# Tuning a nanobody against a response regulator receiver domain

The surface this nanobody covered was one side of a helix near the target's N-terminus, together with a neighbouring loop and the start of a helix near the C-terminus. The target was a response regulator receiver domain-containing protein from Bacillaceae. All structures and binding effects described here came from computation, and none was measured in a laboratory.

Target sequence: MNSLTVALIEDEPSHATLMDYHLKQIGVTVHLYTSGQAYLQEMDTFSNQLVIISDQIYAEQITDFVSELEKRSSVPMLIMTTGRQERVQTTTITIEYLHKPFSIHKFRQSVSAFLDDTLITI

Starting nanobody: EVQLVESGGGLVQPGGSLRLSCAASGVTTDNYIMGWFRQAPGKGREFVATHPTDDIETRTNYADSVKGRFTISRDNAGNSVYLQMNSLRAEDTAVYYCLFIDLADSEDFDDYLYWGQGTQVTVSS

Here is the predicted structure of the unmutated complex.
């Protein structure tokens, strides 16, 4: 049975572990990356339906990352943010924000809503 | 409050084995994850292995770099987790940390996390 695939870009390993656990509980396949560069190197290997990224990895660089990404992909993004920087400008990528601090419940809701519940059950 | 006591670190030759232990006290929930993380000199902390304890059947999880060499196990009666490390290599040299993750919902991820103080593993000829 084919499963939906999510890329999770998070360099804090305990947070990545917790998010990976909960993503797997909602039935998606997870590919973990510790940097945006690692994702860009491997992104053509997998057909991701969502990219989840912390803006703290790219606080001064998130706009550049999105600019590079939108040259190659229209996969939607969920950006986990403290709200300290201006929203990223793009014409081709759907971006939603999840503001820190957030609960596990809100994290699961955001991912499920973004992926559409019908896609998770395929 | 959850407290963690790690033990079992030491000096070992390449190809050798060690068994790490982590005992949790103050546990008030049946729904948590315990696991092992490590930090080599000059590097960030990295994931090694986890073992969940909820009633849902979930598999243990391993970093690719330790798969087939390390085995995580549990003793639920004492809220303890163990890491059997076989075929040790120089790159396994690190401080190994136990982590307890409370799976109860909260306002902030950091409210869920309890770290041990670490135990040194050194793999050297």
């Amino acid at each position: 049975m084919n499963s939906l695939t999510v890329a999770l870009i998070e360099d804090e390993p305990s947070h990545a572990t917790l998010m990976d656990y909960h993503l797997k509980q909602i039935g998606v396949t997870v590919h973990l990356y510790t940097s945006g560069q690692a994702y860009l190197q491997e992104m053509d290997t997998f057909s991701n339906q969502l990219v989840i990224i912390s803006d703290q990895i790219y606080a001064e660089q998130i706009t550049d990352f999105v600019s590079e990404l939108e040259k190659r992909s229209s996969v939607p993004m969920l950006i986990m943010t403290t709200g300290r920087q201006e929203r990223v400008q793009t014409t081709t990528i759907t971006i939603e924000y999840l503001h820190k601090p957030f609960s596990i419940h809100k994290f699961r809701q955001s991912v499920s809503a973004f992926l559409d519940d019908t896609l998770i059950t395929i | 409050e959850v407290q963690l006591v790690e033990s079992g670190g030491g000096l070992v030759q390449p190809g050798g084995s060690l068994r790490l232990s982590c005992a949790a006290s103050g546990v008030t929930t049946d729904n948590y994850i315990m696991g092992w993380f490590r930090q080599a000199p000059g590097k960030g902390r990295e994931f090694v292995a986890t073992h969940p304890t909820d009633d849902i059947e979930t598999r243990t999880n391993y970093a690719d770099s330790v798969k087939g060499r390390f085995t995580i196990s549990r003793d639920n009666a004492g809220n303890s987790v163990y890491l059997q490390m076989n075929s040790l290599r120089a790159e396994d040299t690190a401080v190994y940390y136990c982590l307890f993750i409370d799976l109860a919902d909260s306002e902030d991820f950091d409210d869920y996390l309890y770290w041990g103080q670490g135990t040194q593993v050194t793999v050297s000829s």

Residues are numbered sequentially along each chain, without an antibody numbering scheme. In the starting model, the binder's CDR3 made most of the contacts, reaching target residues from Ser14 to Tyr21 and from Pro101 to Phe107. CDR1 and CDR2 met the target's Tyr21, while framework residues rested on its Pro13 and Ser14. Each round was compared with the working design, meaning the best one up to that point.

## Round 1: D108Y

D108Y, in CDR3, was predicted to be neutral. The binder's Asp108 lay against the target's Pro101, and tyrosine did the same. Aromatic rings often stack well on proline, but this one found no additional partner and brought no apparent advantage. Asp108 stayed.

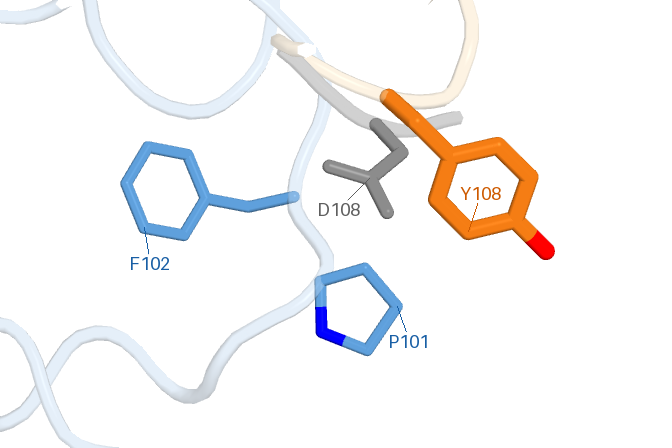
D108Y beside the target's Pro101 and Phe102, with the old side chain in gray, the new one in orange and target residues in blue. Each close-up shows one of several predicted models, with close polar atoms joined by dashes; a bond that most other predictions lack is treated as absent in the text.

## Round 2: I101Q

The CDR3 mutation I101Q was predicted to weaken binding greatly. The binder's Ile101 had packed against Thr17 and Leu18 on the target helix. With glutamine, the complex could not be modelled reliably, so there were no new contacts to interpret. A likely explanation is that this patch needs a nonpolar partner, since burying an amide without satisfying its hydrogen bonds is costly. Ile101 was retained.

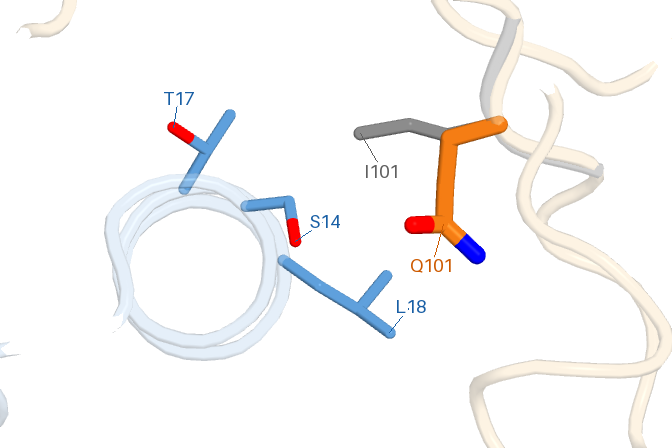
I101Q, with the variant laid onto the earlier design's pose, near the target's Ser14, Thr17 and Leu18.

## Round 3: L113G

With L113G, late in CDR3, the nanobody was predicted to bind about as tightly as before. Glycine gave up the leucine's contact with the target's Ser14, and the binder's framework Phe37 also lost touch with that serine. Meanwhile, the binder's Tyr112 gained packing against the target's Ser14 and His15, plus a hydrogen bond to the His15 backbone. The tyrosine may have compensated for the missing side chain. The mutation was not kept.

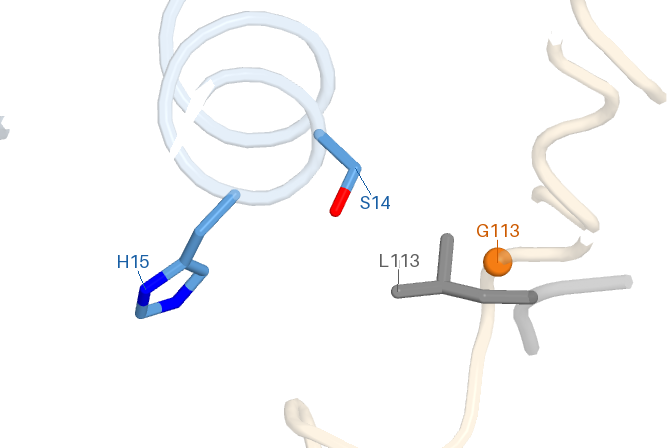
L113G next to the target's Ser14 and His15.

## Round 4: L113I

L113I was predicted to strengthen binding. Isoleucine sat against the target's Ser14 just as leucine had, and the binder's Phe37 again lost its contact there, so the contacts did not explain the gain. Isoleucine branches closer to the backbone, which might have improved the fit or steadied the end of CDR3. Ile113 entered the working design.

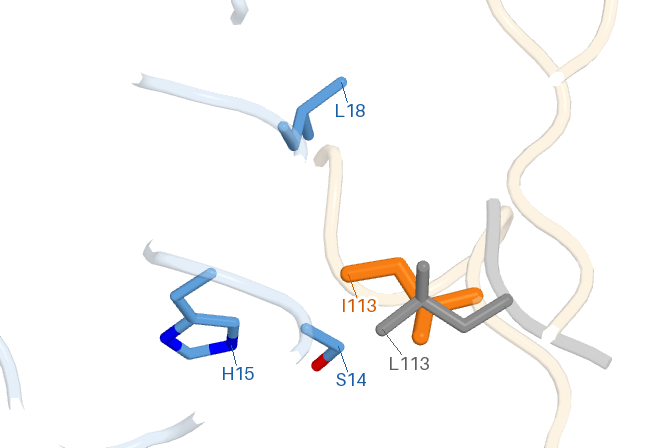
L113I with the target's Ser14, His15 and Leu18.

## Round 5: S106D

S106D, in CDR3, was predicted to be deleterious. Serine and aspartate both only grazed the target's Ser103 and Ile104, leaving no clear contact change to blame. Crowding of negative charge is one possibility, because the binder already carried Asp105, Glu107 and Asp108 in this stretch. The working design was left as it was.

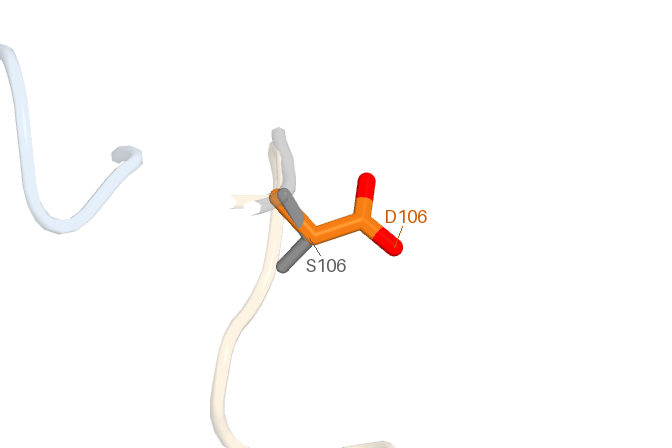
S106D, with no target residue near enough to be drawn.

## Round 6: P52I and S106D

The variant combining P52I in CDR2 with S106D in CDR3 was predicted to bind more tightly. The binder's Pro52 had made no consistent contact with the target, whereas Ile52 packed against the target's Tyr21. The binder's nearby Asp54 also packed on that tyrosine and regained the hydrogen bond to it seen in the starting model. Position 106 still only brushed the target's Ser103 and Ile104.

Since S106D alone had been unfavorable in the same background, P52I was the likely source of the gain, although it was never tested alone. Isoleucine offers a nonpolar surface to an aromatic ring, and removing proline may also have let CDR2 settle differently. Both mutations were carried forward.

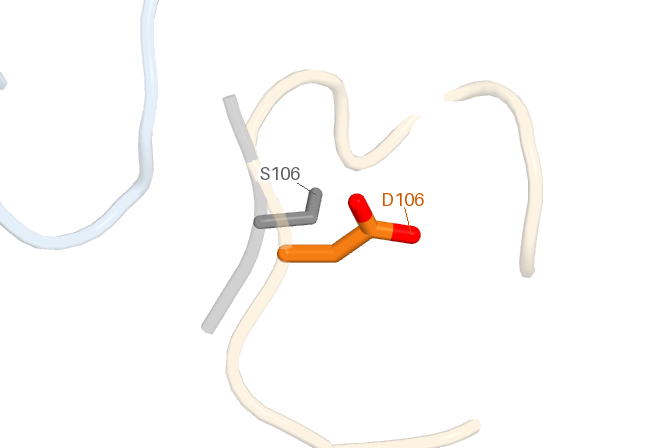
S106D in the double mutant, with no target residue close enough to show.

## Round 7: D105R

Reversing a CDR3 charge with D105R was predicted to leave binding essentially unchanged. In the working design at this stage, the binder's Asp105 had no stable target contact, and arginine only skimmed the target's Ile104. The binder's Asp106 gained packing on Ile104 and a hydrogen bond to the backbone of the target's His105, while the binder's Tyr112 reached the target's Leu18. This part of the loop seemed able to rearrange without a net benefit. Asp105 remained.

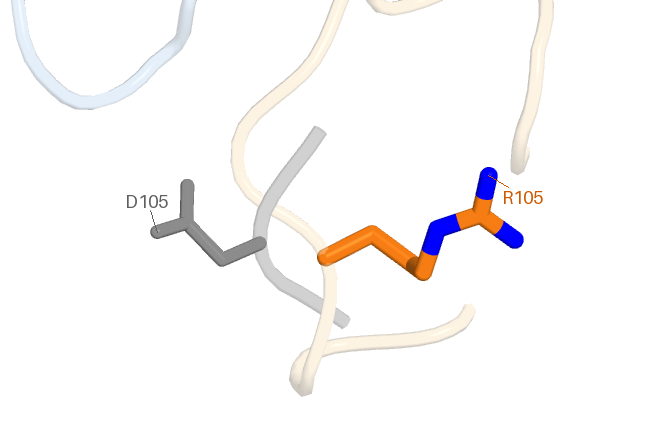
D105R, with no target residue within drawing distance.

## Round 8: E107N

E107N, also in CDR3, was predicted to be neutral. The backbone of the binder's Glu107 had hydrogen-bonded to that of the target's Ser103, and Asn107 paired with the target's Ile104 instead. Further backbone bonds appeared from binder Asp105 to target His105 and from binder Phe109 to target Phe102. Such bonds do not directly involve side chains, which may explain the tolerance, and the extra ones brought no predicted gain. Glu107 was kept.

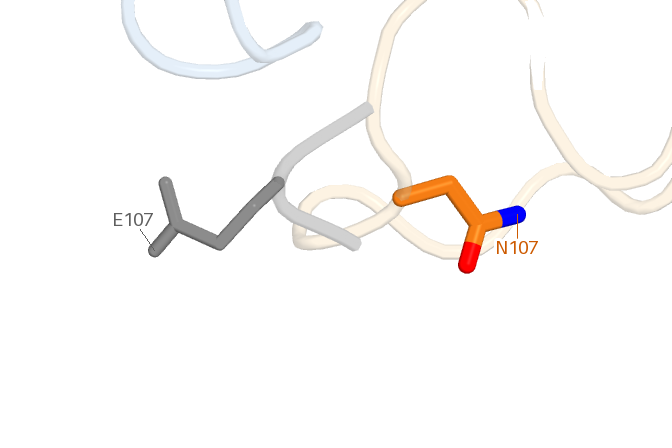
E107N, with the old binder laid onto the new pose and no target residue close enough to be drawn.

## Round 9: L99D and L103W

Together, the CDR3 mutations L99D and L103W were predicted to make the nanobody bind far more weakly. The binder's Leu99 had rested on the target's Ser14 and Thr17, and its Leu103 on the target's Tyr21. The double mutant yielded no trustworthy model of the complex. Aspartate may have placed a charge in a sheltered spot, or tryptophan may have been too bulky, but this round could not separate the two effects. Both leucines stayed.

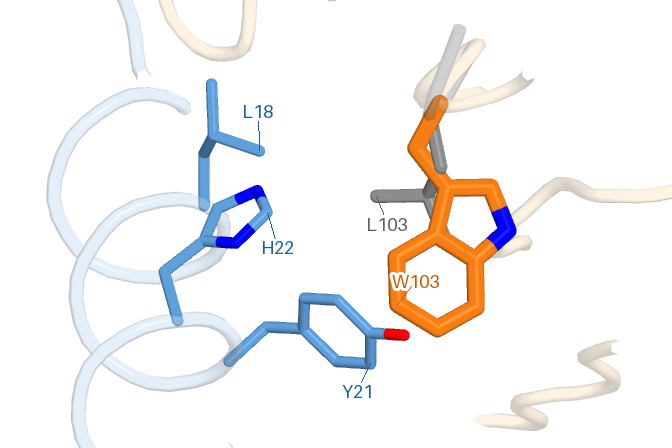
L103W, with the variant laid onto the earlier design's pose, beside the target's Leu18, Tyr21 and His22.

## Round 10: D110E

Lengthening a CDR3 side chain with D110E was predicted to be beneficial. Both aspartate and glutamate packed against the target's His15 and hydrogen-bonded to it. The new contact lay elsewhere, a backbone hydrogen bond between the binder's Glu107 and the target's Phe102. The extra methylene may have let the residue reach His15 with less strain, allowing the loop to sit better. Glu110 joined the working design.

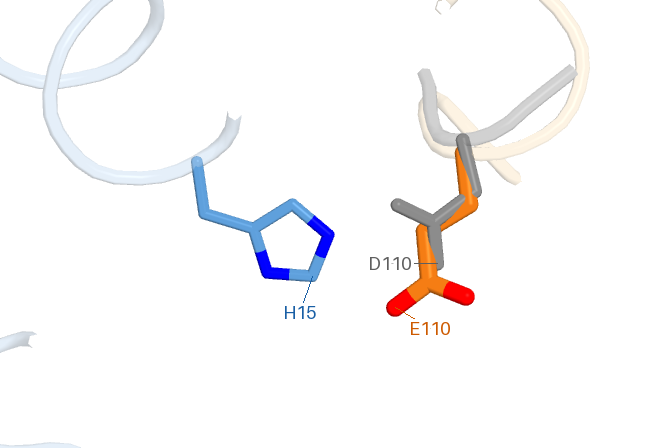
D110E at the target's His15.

## Round 11: F109L

F109L, in CDR3, was predicted to weaken binding. The binder's Phe109 had bridged both parts of the site, touching the target's His15, Leu18, Met19, Phe102 and Ile104. Leucine kept most of these contacts and added a backbone hydrogen bond to Phe102, but it no longer reached Met19. The binder's Asp105, which by now engaged the target's Ile104 and His105 again, lost its hold on them. The smaller side chain probably underfilled this largely hydrophobic pocket, so Phe109 was retained.

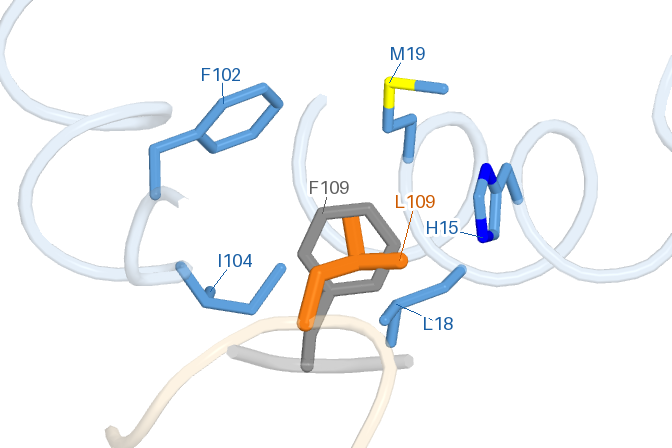
L109 in place of Phe109 (F109L), among the target's His15, Leu18, Met19, Phe102 and Ile104.

## Round 12: L103T

The nanobody carrying L103T in CDR3 was predicted to bind more weakly. Threonine still touched the target's Tyr21, but the binder's Asp54 stopped packing on that ring, and the backbone bond from binder Glu107 to target Phe102 disappeared. A shorter, more polar side chain plausibly covered the tyrosine less well and loosened the surrounding loops. Leu103 stayed.

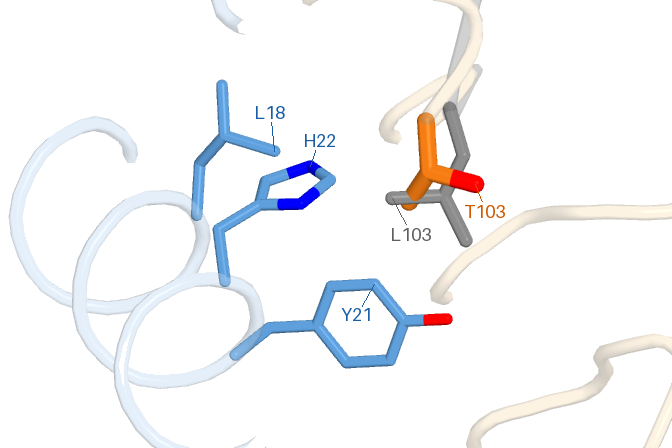
L103T near the target's Leu18, Tyr21 and His22.

## Round 13: D54N

D54N, in CDR2, was predicted to have little effect on binding. Asparagine preserved the hydrogen bond to the target's Tyr21, though it lost the packing that aspartate had provided. This suggested that a neutral polar group could serve the tyrosine about as well as a charged one. The working design kept Asp54.

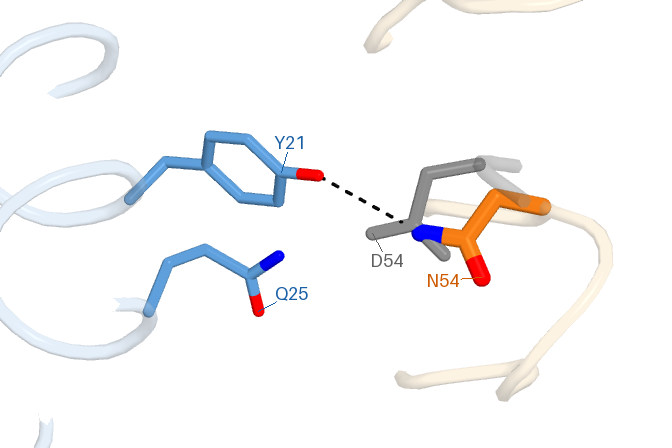
D54N with the target's Tyr21 and Gln25.

## Round 14: E110Q

Removing a CDR3 charge with E110Q was predicted to be neutral. Glutamine packed against the target's His15 and hydrogen-bonded to it, just as glutamate had. Taken with round 10, this pointed to side-chain length mattering more than negative charge at this position. Glu110 remained in place.

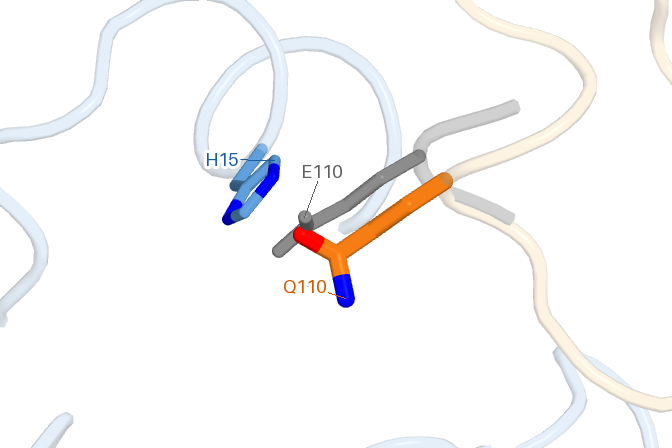
E110Q at the target's His15.

## Round 15: I56Y

I56Y, in CDR2, was predicted to neither strengthen nor weaken binding appreciably. The binder's Ile56 had only brushed the target's Gln25, whereas tyrosine packed against it. Contact with a flexible polar residue at the rim of the site probably counted for little. The mutation was not adopted.

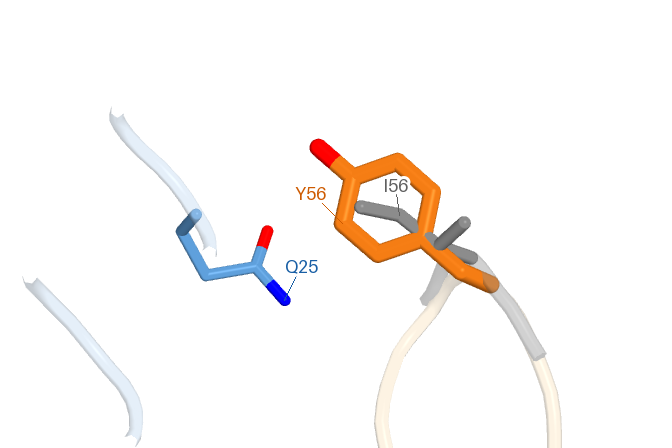
I56Y beside the target's Gln25.

## The final design

The best design overall was the one reached in round 10, carrying P52I, S106D, D110E and L113I. It was predicted to bind far more tightly than the starting nanobody, and its interface was modelled with confidence.

Final nanobody: EVQLVESGGGLVQPGGSLRLSCAASGVTTDNYIMGWFRQAPGKGREFVATHITDDIETRTNYADSVKGRFTISRDNAGNSVYLQMNSLRAEDTAVYYCLFIDLADDEDFEDYIYWGQGTQVTVSS

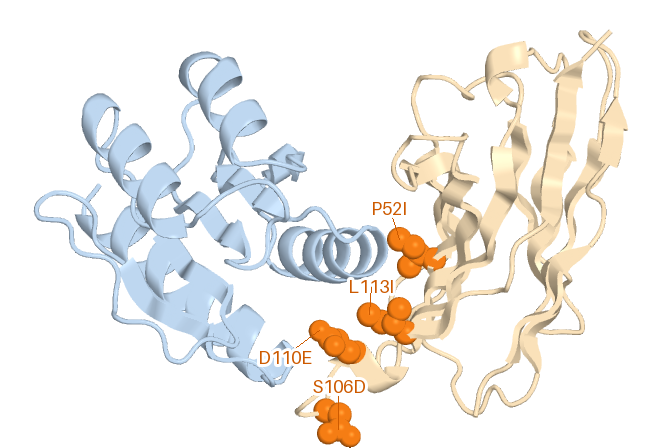
The final complex, with the target in pale blue, the binder in pale orange and side chains that differ from the start as orange spheres.

## What this target wants from a binder

The predictions favored nonpolar coverage of the target's helix and the pocket beside it. Binder position 109 did better with phenylalanine than leucine in the pocket around the target's Leu18, Met19, Phe102 and Ile104. Binder Ile101 suited the target's Thr17 and Leu18, while binder Leu103 and, by inference, Ile52 suited its Tyr21. Near the target's Ser14, isoleucine was the preferred residue tried at binder position 113.

For polar contacts, the models favored glutamate or glutamine at binder position 110 to reach the target's His15, and accepted aspartate or asparagine at position 54 to hydrogen-bond with its Tyr21. Binder positions 56, 105, 107 and 108 tolerated the changes tried without gaining from them.

The predictions argued against glutamine at binder position 101, smaller side chains at 103 or 109, and the pairing of L99D with L103W. S106D was unfavorable on its own, so its presence in the final design was no reason to copy it.